Substitutions in a nanobody against a Pedobacter DnaA-like protein

The target, a DnaA-like protein from Pedobacter, or possibly one domain of it: MKPVHIMEMVAEVCGVTTADMQGASRLPDILFAKYITVMILTEDQTADSEIIALFPKHNRIGILYHCRDAFNDLILYNRLFKNWYLESIKRLGDD

The starting nanobody: EVQLVESGGGVVQPGGSLRLSCVASRIPKRSEYQAWYRQTPGNQRDWLATIDGMGIAVYADSVKGRFTVSRDNAKNTVYLQMNSLRPEDTALYYCRDIKNNYWGQGTLVTVSS

A model of the two together, with the target as the first chain:
């Protein structure tokens, strides 16, 4: 599955749009979708430059480190976030 | 070239347990998402479970609570622990590297009543 298609799938799972994810919004649902997308692409060994290209307002490596740190914290303690991640990785297998 | 090799299949009585292994032969192309499927004759492969690189797993409802996926990244191996086996679990079991869409040859599990 191509990186943009992963972002679209995660947006659907989280109930947000890809336009919101590519913007500057700090709303929790949009941030969650960003964090899940970055982590799935990281674990699929997508090049950092290719991941950064999905987020045109944040074309810097530091955003990836922030997203990965946020994922690692939320996955431990946030039940909604974990459920959205689990649904997202389930859909990876449905291709 | 990545190869996935399943092992650990066999014949077991209902209520029994088996542990399947999936060994990946080459690291540079290995996805961190690995999955287990099973197939009975005349049917499509059924998804059972997916595990990420950190060991977080998601399961099909049909096996939740009975099957557990785990991984040993140092050995490039993913495991499927199958407990409380039933005759309907009889199938050819496959592992899959999701990103690269590589499949193993399968290992046969037979649960005989």

The site is mostly helical. On the target, acidic E43 and D44 and the loop residue Q45 meet the nanobody's CDR1, with K99 of CDR3 also reaching D44. CDR2 covers the target's F71, I75, Y85, L86 and I89, while framework residues Y37 and W47 lie against target G93 and K90. Numbering runs sequentially along each chain, without an antibody scheme.

All structures and binding effects here come from computation, not experiment. Each design modifies the incumbent, the best sequence so far, and is compared with it.

1. We begin with V58A in CDR2 and N101S in CDR3. The design is superior by the score and becomes the incumbent. Alanine still rests against target L86, I89 and K90, so a small side chain appears sufficient. Position 101 makes no lasting contact either way, and binder Y33 leaves target D44. These contacts do not explain the gain.

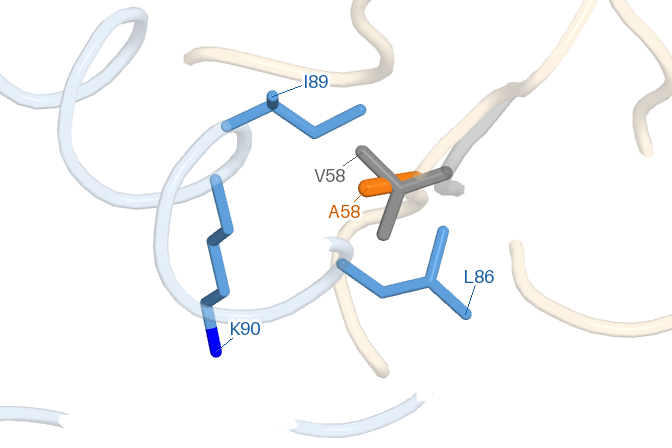
V58A beside target L86, I89 and K90, with the old side chain gray, the new one orange and the target blue. Only one of the repeated predictions is pictured each time, with dashes for its possible hydrogen bonds; the description keeps to bonds found in a majority of the models.

2. Next come P28T, R30K and Y33L, all in CDR1. The score is essentially level, and the incumbent stays. Position 28 remains off the target and position 30 only brushes it. Tyrosine 33 lay against target I40, E43, I89 and L92 and hydrogen-bonded to E43 and Y85; leucine merely touches E43. Surprisingly, that loss has no evident net cost.

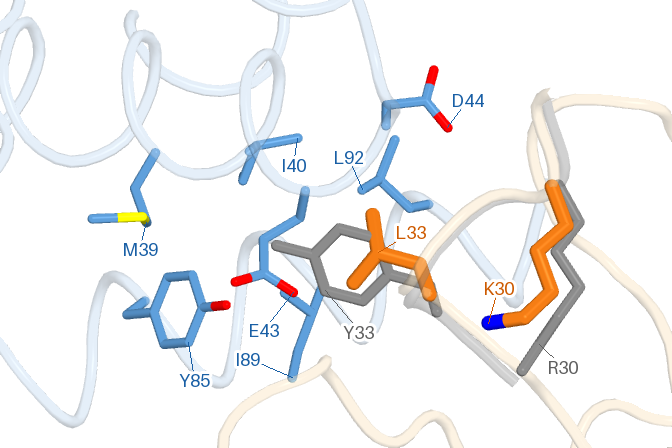
Y33L and R30K near target I40, E43, Y85 and I89.

3. With I56A in CDR2, we expect a much weaker binder. Isoleucine covered target I75 and Y85, and with alanine no reliable complex is predicted. This lone substitution suggests that the hydrophobic patch needs more than a methyl group.

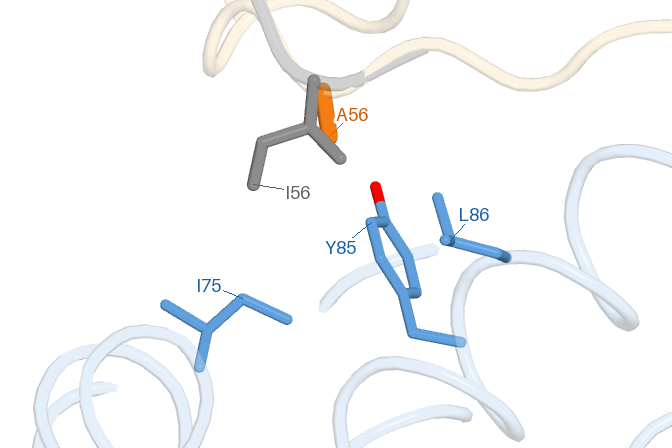
I56A on the incumbent's pose, with target I75, Y85 and L86.

4. Pairing S31K in CDR1 with K99A in CDR3 gives a design far inferior by the score. Serine hydrogen-bonded to target D44, and lysine 99 to that residue's backbone. Both partners are replaced and the placement becomes uncertain, so we cannot divide the blame.

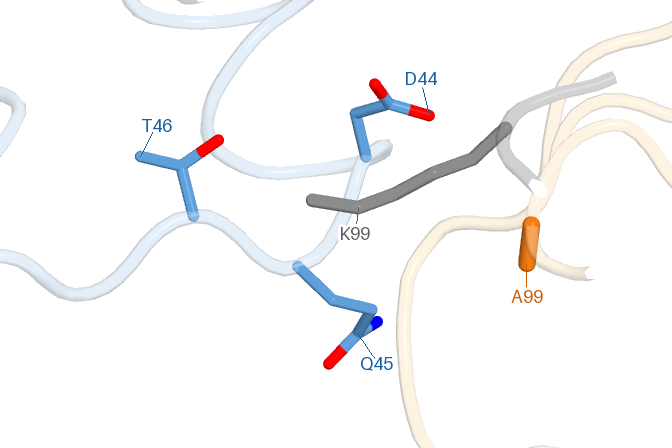
K99A on the incumbent's pose, with target D44, Q45 and T46.

5. G53Y and A57S, both in CDR2, yield what is expected to be a much weaker binder. Position 53 keeps its backbone hydrogen bond to target E43, and position 57 stays peripheral. Binder S31, however, loses its bond to target D44. Perhaps the bulky ring disturbs the fit of the loops.

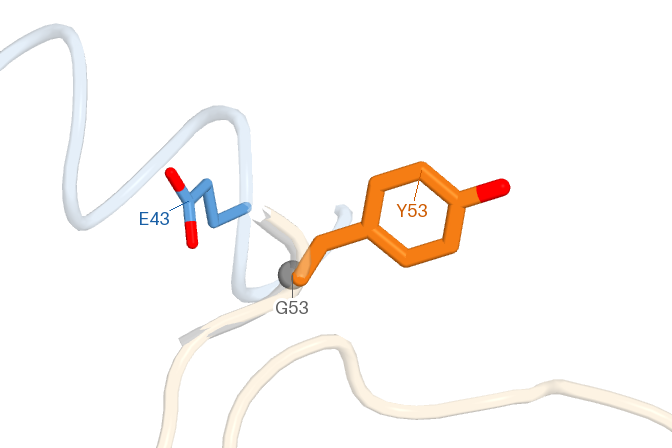
G53Y beside target E43.

6. Y33L with G53K is inferior by the score. Leucine again gives up most of tyrosine's contacts, while lysine keeps the backbone bond to target E43 and leans against it without a salt bridge. Since design 2 tolerated leucine, replacing glycine is the likelier cause.

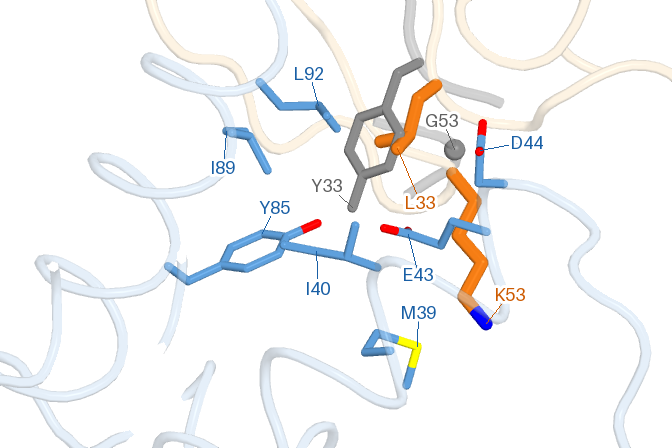
Y33L and G53K near target E43, Y85 and I89.

7. Now take S31R, M54K and A57M. A much weaker binder is expected, with no dependable binding mode. Arginine replaces the small partner of target D44, lysine puts a charge where methionine met target F71, and position 57 grows beside target L86 and I89. Any of these could hurt.

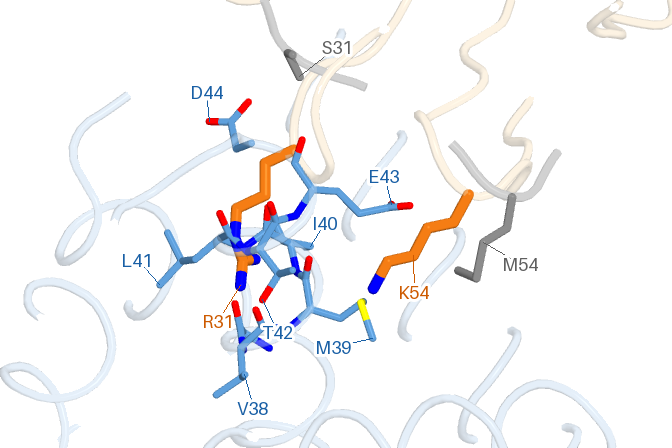
S31R and M54K on the incumbent's pose, with target M39, E43 and D44.

8. By the score, T50D in CDR2 is far inferior. Threonine only grazed target I89 and G93, yet aspartate leaves the complex poorly defined. A carboxylate probably pays heavily for losing water beside this nonpolar surface.

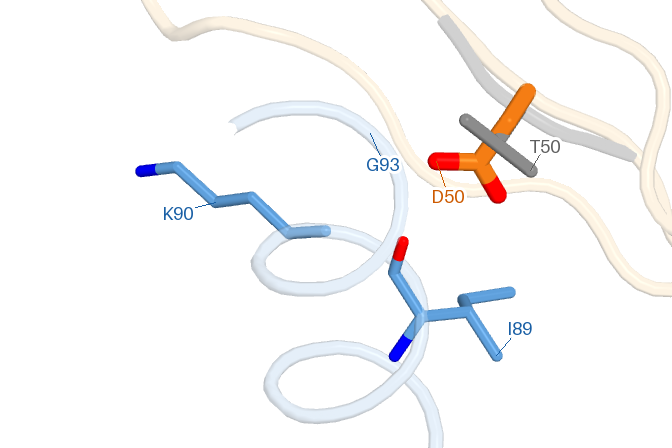
T50D on the incumbent's pose, with target I89, K90 and G93.

9. Combining R30S, G53Y and A58F is expected to weaken binding greatly. The nanobody shifts, with phenylalanine meeting target K82, Y85 and L86 and leaving I89 and K90. Position 30 loses touch, tyrosine 53 only skims target E43, and binder S31 and E32 lose their hydrogen bonds. The added bulk may displace the loops.

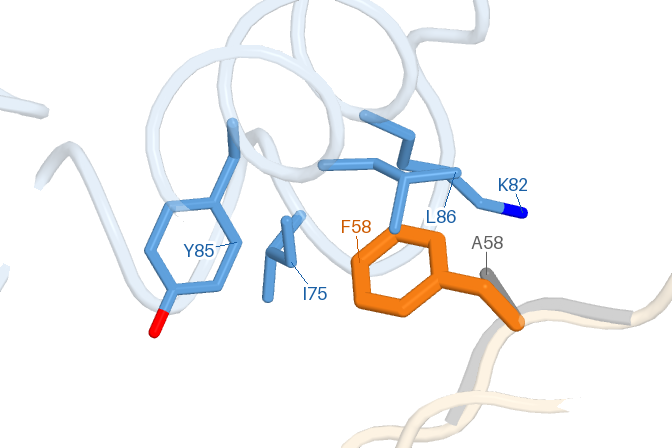
A58F with target K82, Y85 and L86, the old binder laid onto the new pose.

10. D52T plus A58L, within CDR2, is far inferior by the score, and no convincing complex emerges. Aspartate sat close to the like charge of target E43, but also hydrogen-bonded to target Y85. Losing that bond, or crowding position 58, may outweigh any relief of repulsion.

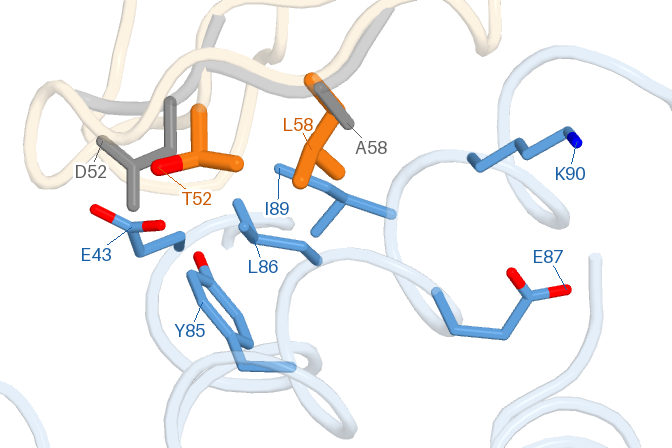
A58L and D52T on the incumbent's pose, with target E43, Y85, L86 and I89.

11. K99R leaves predicted binding about unchanged, so lysine stays. Arginine trades the hydrogen bond to the backbone of target D44 for a salt bridge with its side chain. Either long, positive residue seems to suit this acidic spot.

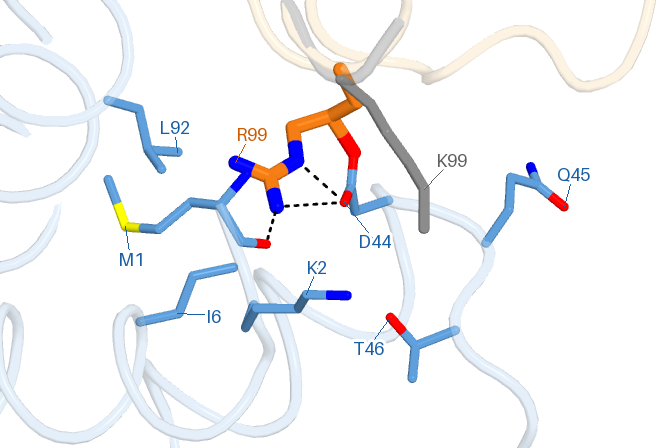
K99R near target D44, Q45 and T46.

12. From G53K with I56R we expect a much weaker binder. Its placement is unreliable. Besides replacing the glycine next to target E43, the design brings a charge to target I75 and Y85, a patch that design 3 suggests needs hydrophobic cover.

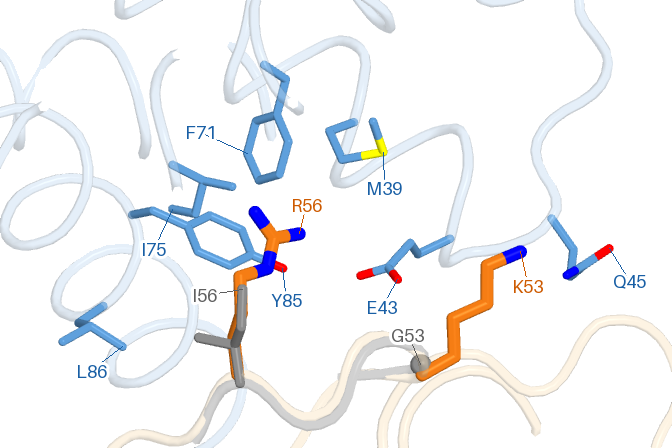
I56R and G53K on the incumbent's pose, with target E43, I75 and Y85.

13. The trio Y33Q, T50S and G53E is far inferior by the score and finds no firm position. Glutamine removes the ring beside target I40 and I89, serine trims a marginal contact, and glutamate adds an acid beside target E43. Repulsion is plausible, though not isolated.

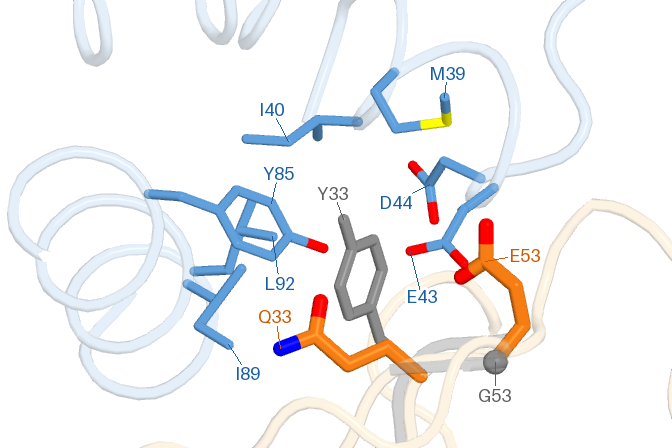
Y33Q and G53E on the incumbent's pose, with target I40, E43 and I89.

14. D52K and G53R together make what should be a much weaker binder, its predicted placement again doubtful. Positive charges might seem to complement target E43, but these replace the aspartate bonded to target Y85 and the compact glycine. Local shape may matter more than charge here.

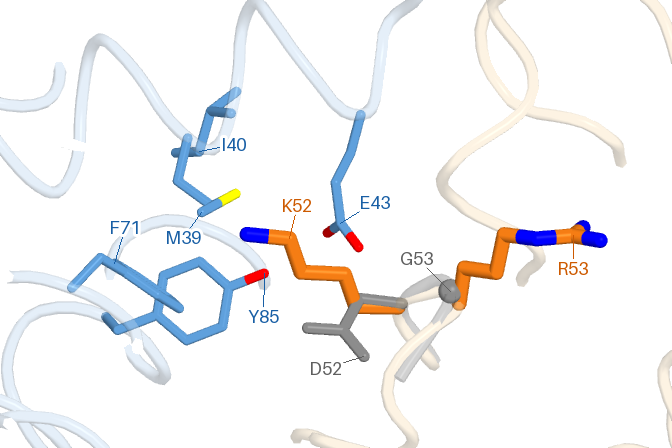
D52K and G53R on the incumbent's pose, with target E43 and Y85.

15. In CDR1 we now try K29Q, E32K and Y33L. This is expected to be a stronger binder, and all three substitutions carry forward. Glutamine still brushes target Q45, leucine touches only E43, and binder R30 gains a backbone hydrogen bond to Q45. Position 32 keeps its backbone pairing with E43 while turning positive beside the target's acids. That reversal is an attractive explanation, but is not tested alone.

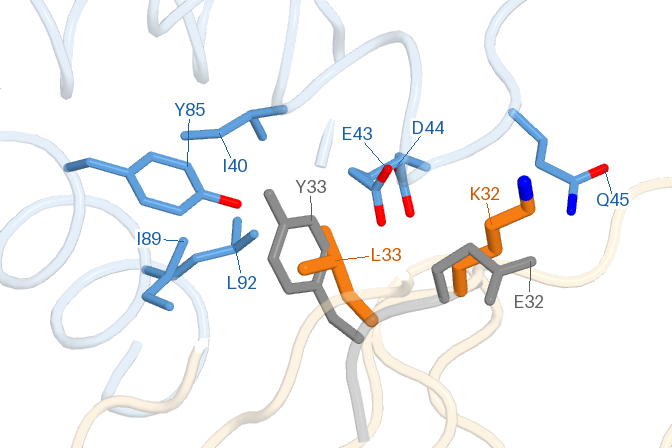
Y33L and E32K near target E43, D44 and Q45.

16. Q34V, also in CDR1, is superior by the score and gives us a new incumbent. Neither side chain steadily touches the target, yet binder M54 now reaches target E43 and binder K99 forms a salt bridge with D44. The effect is presumably indirect; valine may stabilize the strand supporting the loop.

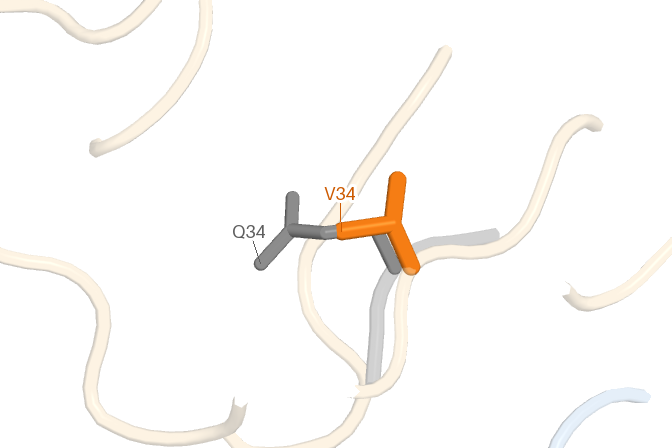
Q34V, with no target residue close enough to draw.

17. With S31H and A58Y, the design is far inferior by the score and has no trustworthy pose. Rings replace serine against target D44 and alanine against L86, I89 and K90. Either may be too large.

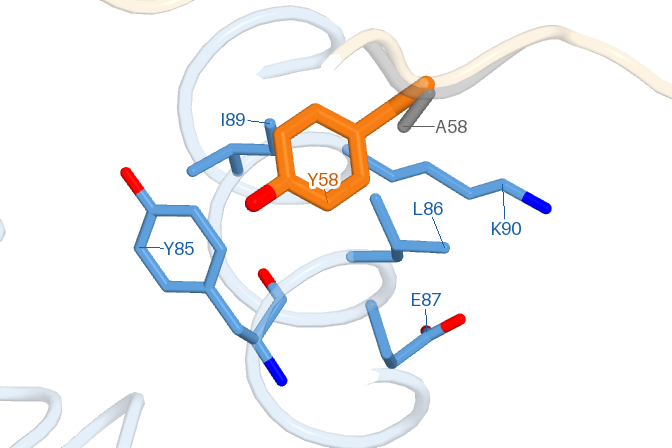
A58Y on the incumbent's pose, with target L86, I89 and K90.

18. K32G with K99R is expected to be a weaker binder. Arginine preserves lysine's interactions with target D44, but glycine loses the backbone pairing with E43, and binder S31 lets go of D44. Given design 11, we suspect the glycine, which may loosen CDR1.

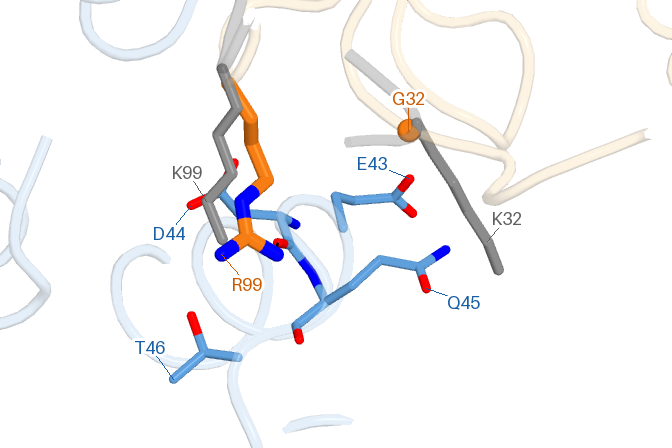
K99R and K32G near target E43, D44 and Q45.

19. S31H, D52N and K99Y give a design far inferior by the score. Asparagine hydrogen-bonds to target E43 and Y85, and tyrosine reaches target M1, I6 and L92. But neither histidine nor tyrosine keeps the polar bonds to D44, and binder residues 29, 30 and 32 lose their backbone bonds. The new contacts apparently cannot compensate.

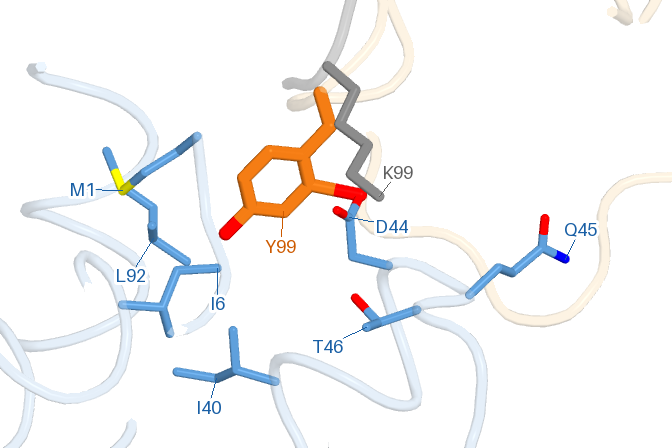
K99Y near target M1, I6, D44 and L92.

The best overall is design 16, carrying K29Q, E32K, Y33L, Q34V, A58 in place of valine and S101 in place of asparagine. It is far superior to the start by the score, and its interface is predicted with confidence.

Its sequence: EVQLVESGGGVVQPGGSLRLSCVASRIPQRSKLVAWYRQTPGNQRDWLATIDGMGIAAYADSVKGRFTVSRDNAKNTVYLQMNSLRPEDTALYYCRDIKNSYWGQGTLVTVSS

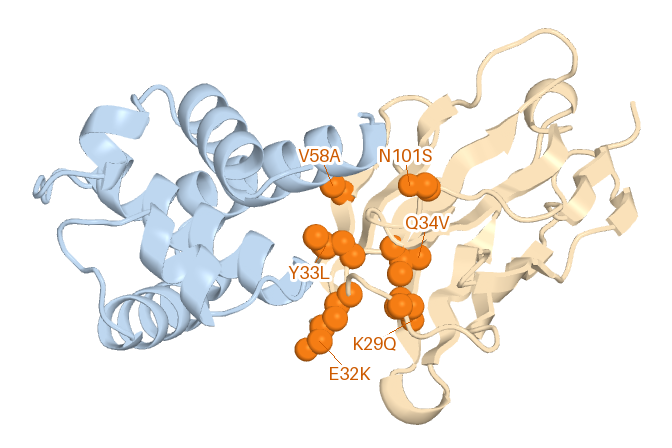
The final complex, target pale blue and binder pale orange, with side chains that differ from the start as orange spheres.

So what does this target want? Along its E43, D44 and Q45, the predictions favor backbone hydrogen bonds from binder positions 29, 30, 32 and 53, with a small serine at 31, lysine at 32, and lysine or arginine at 99. On its hydrophobic face they favor methionine 54 against F71, isoleucine 56 against I75 and Y85, and a small residue at 58 against L86 and I89. Binder D52 retains its bond to target Y85, leucine suffices at 33, and valine helps at 34 without direct contact.

The predictions argue against an acid at binder position 50 and against shrinking 56 to alanine. They also discourage glycine at 32, a charge at 54 or 56, and bulk at 31, 53 or 58, although that evidence comes from combined substitutions.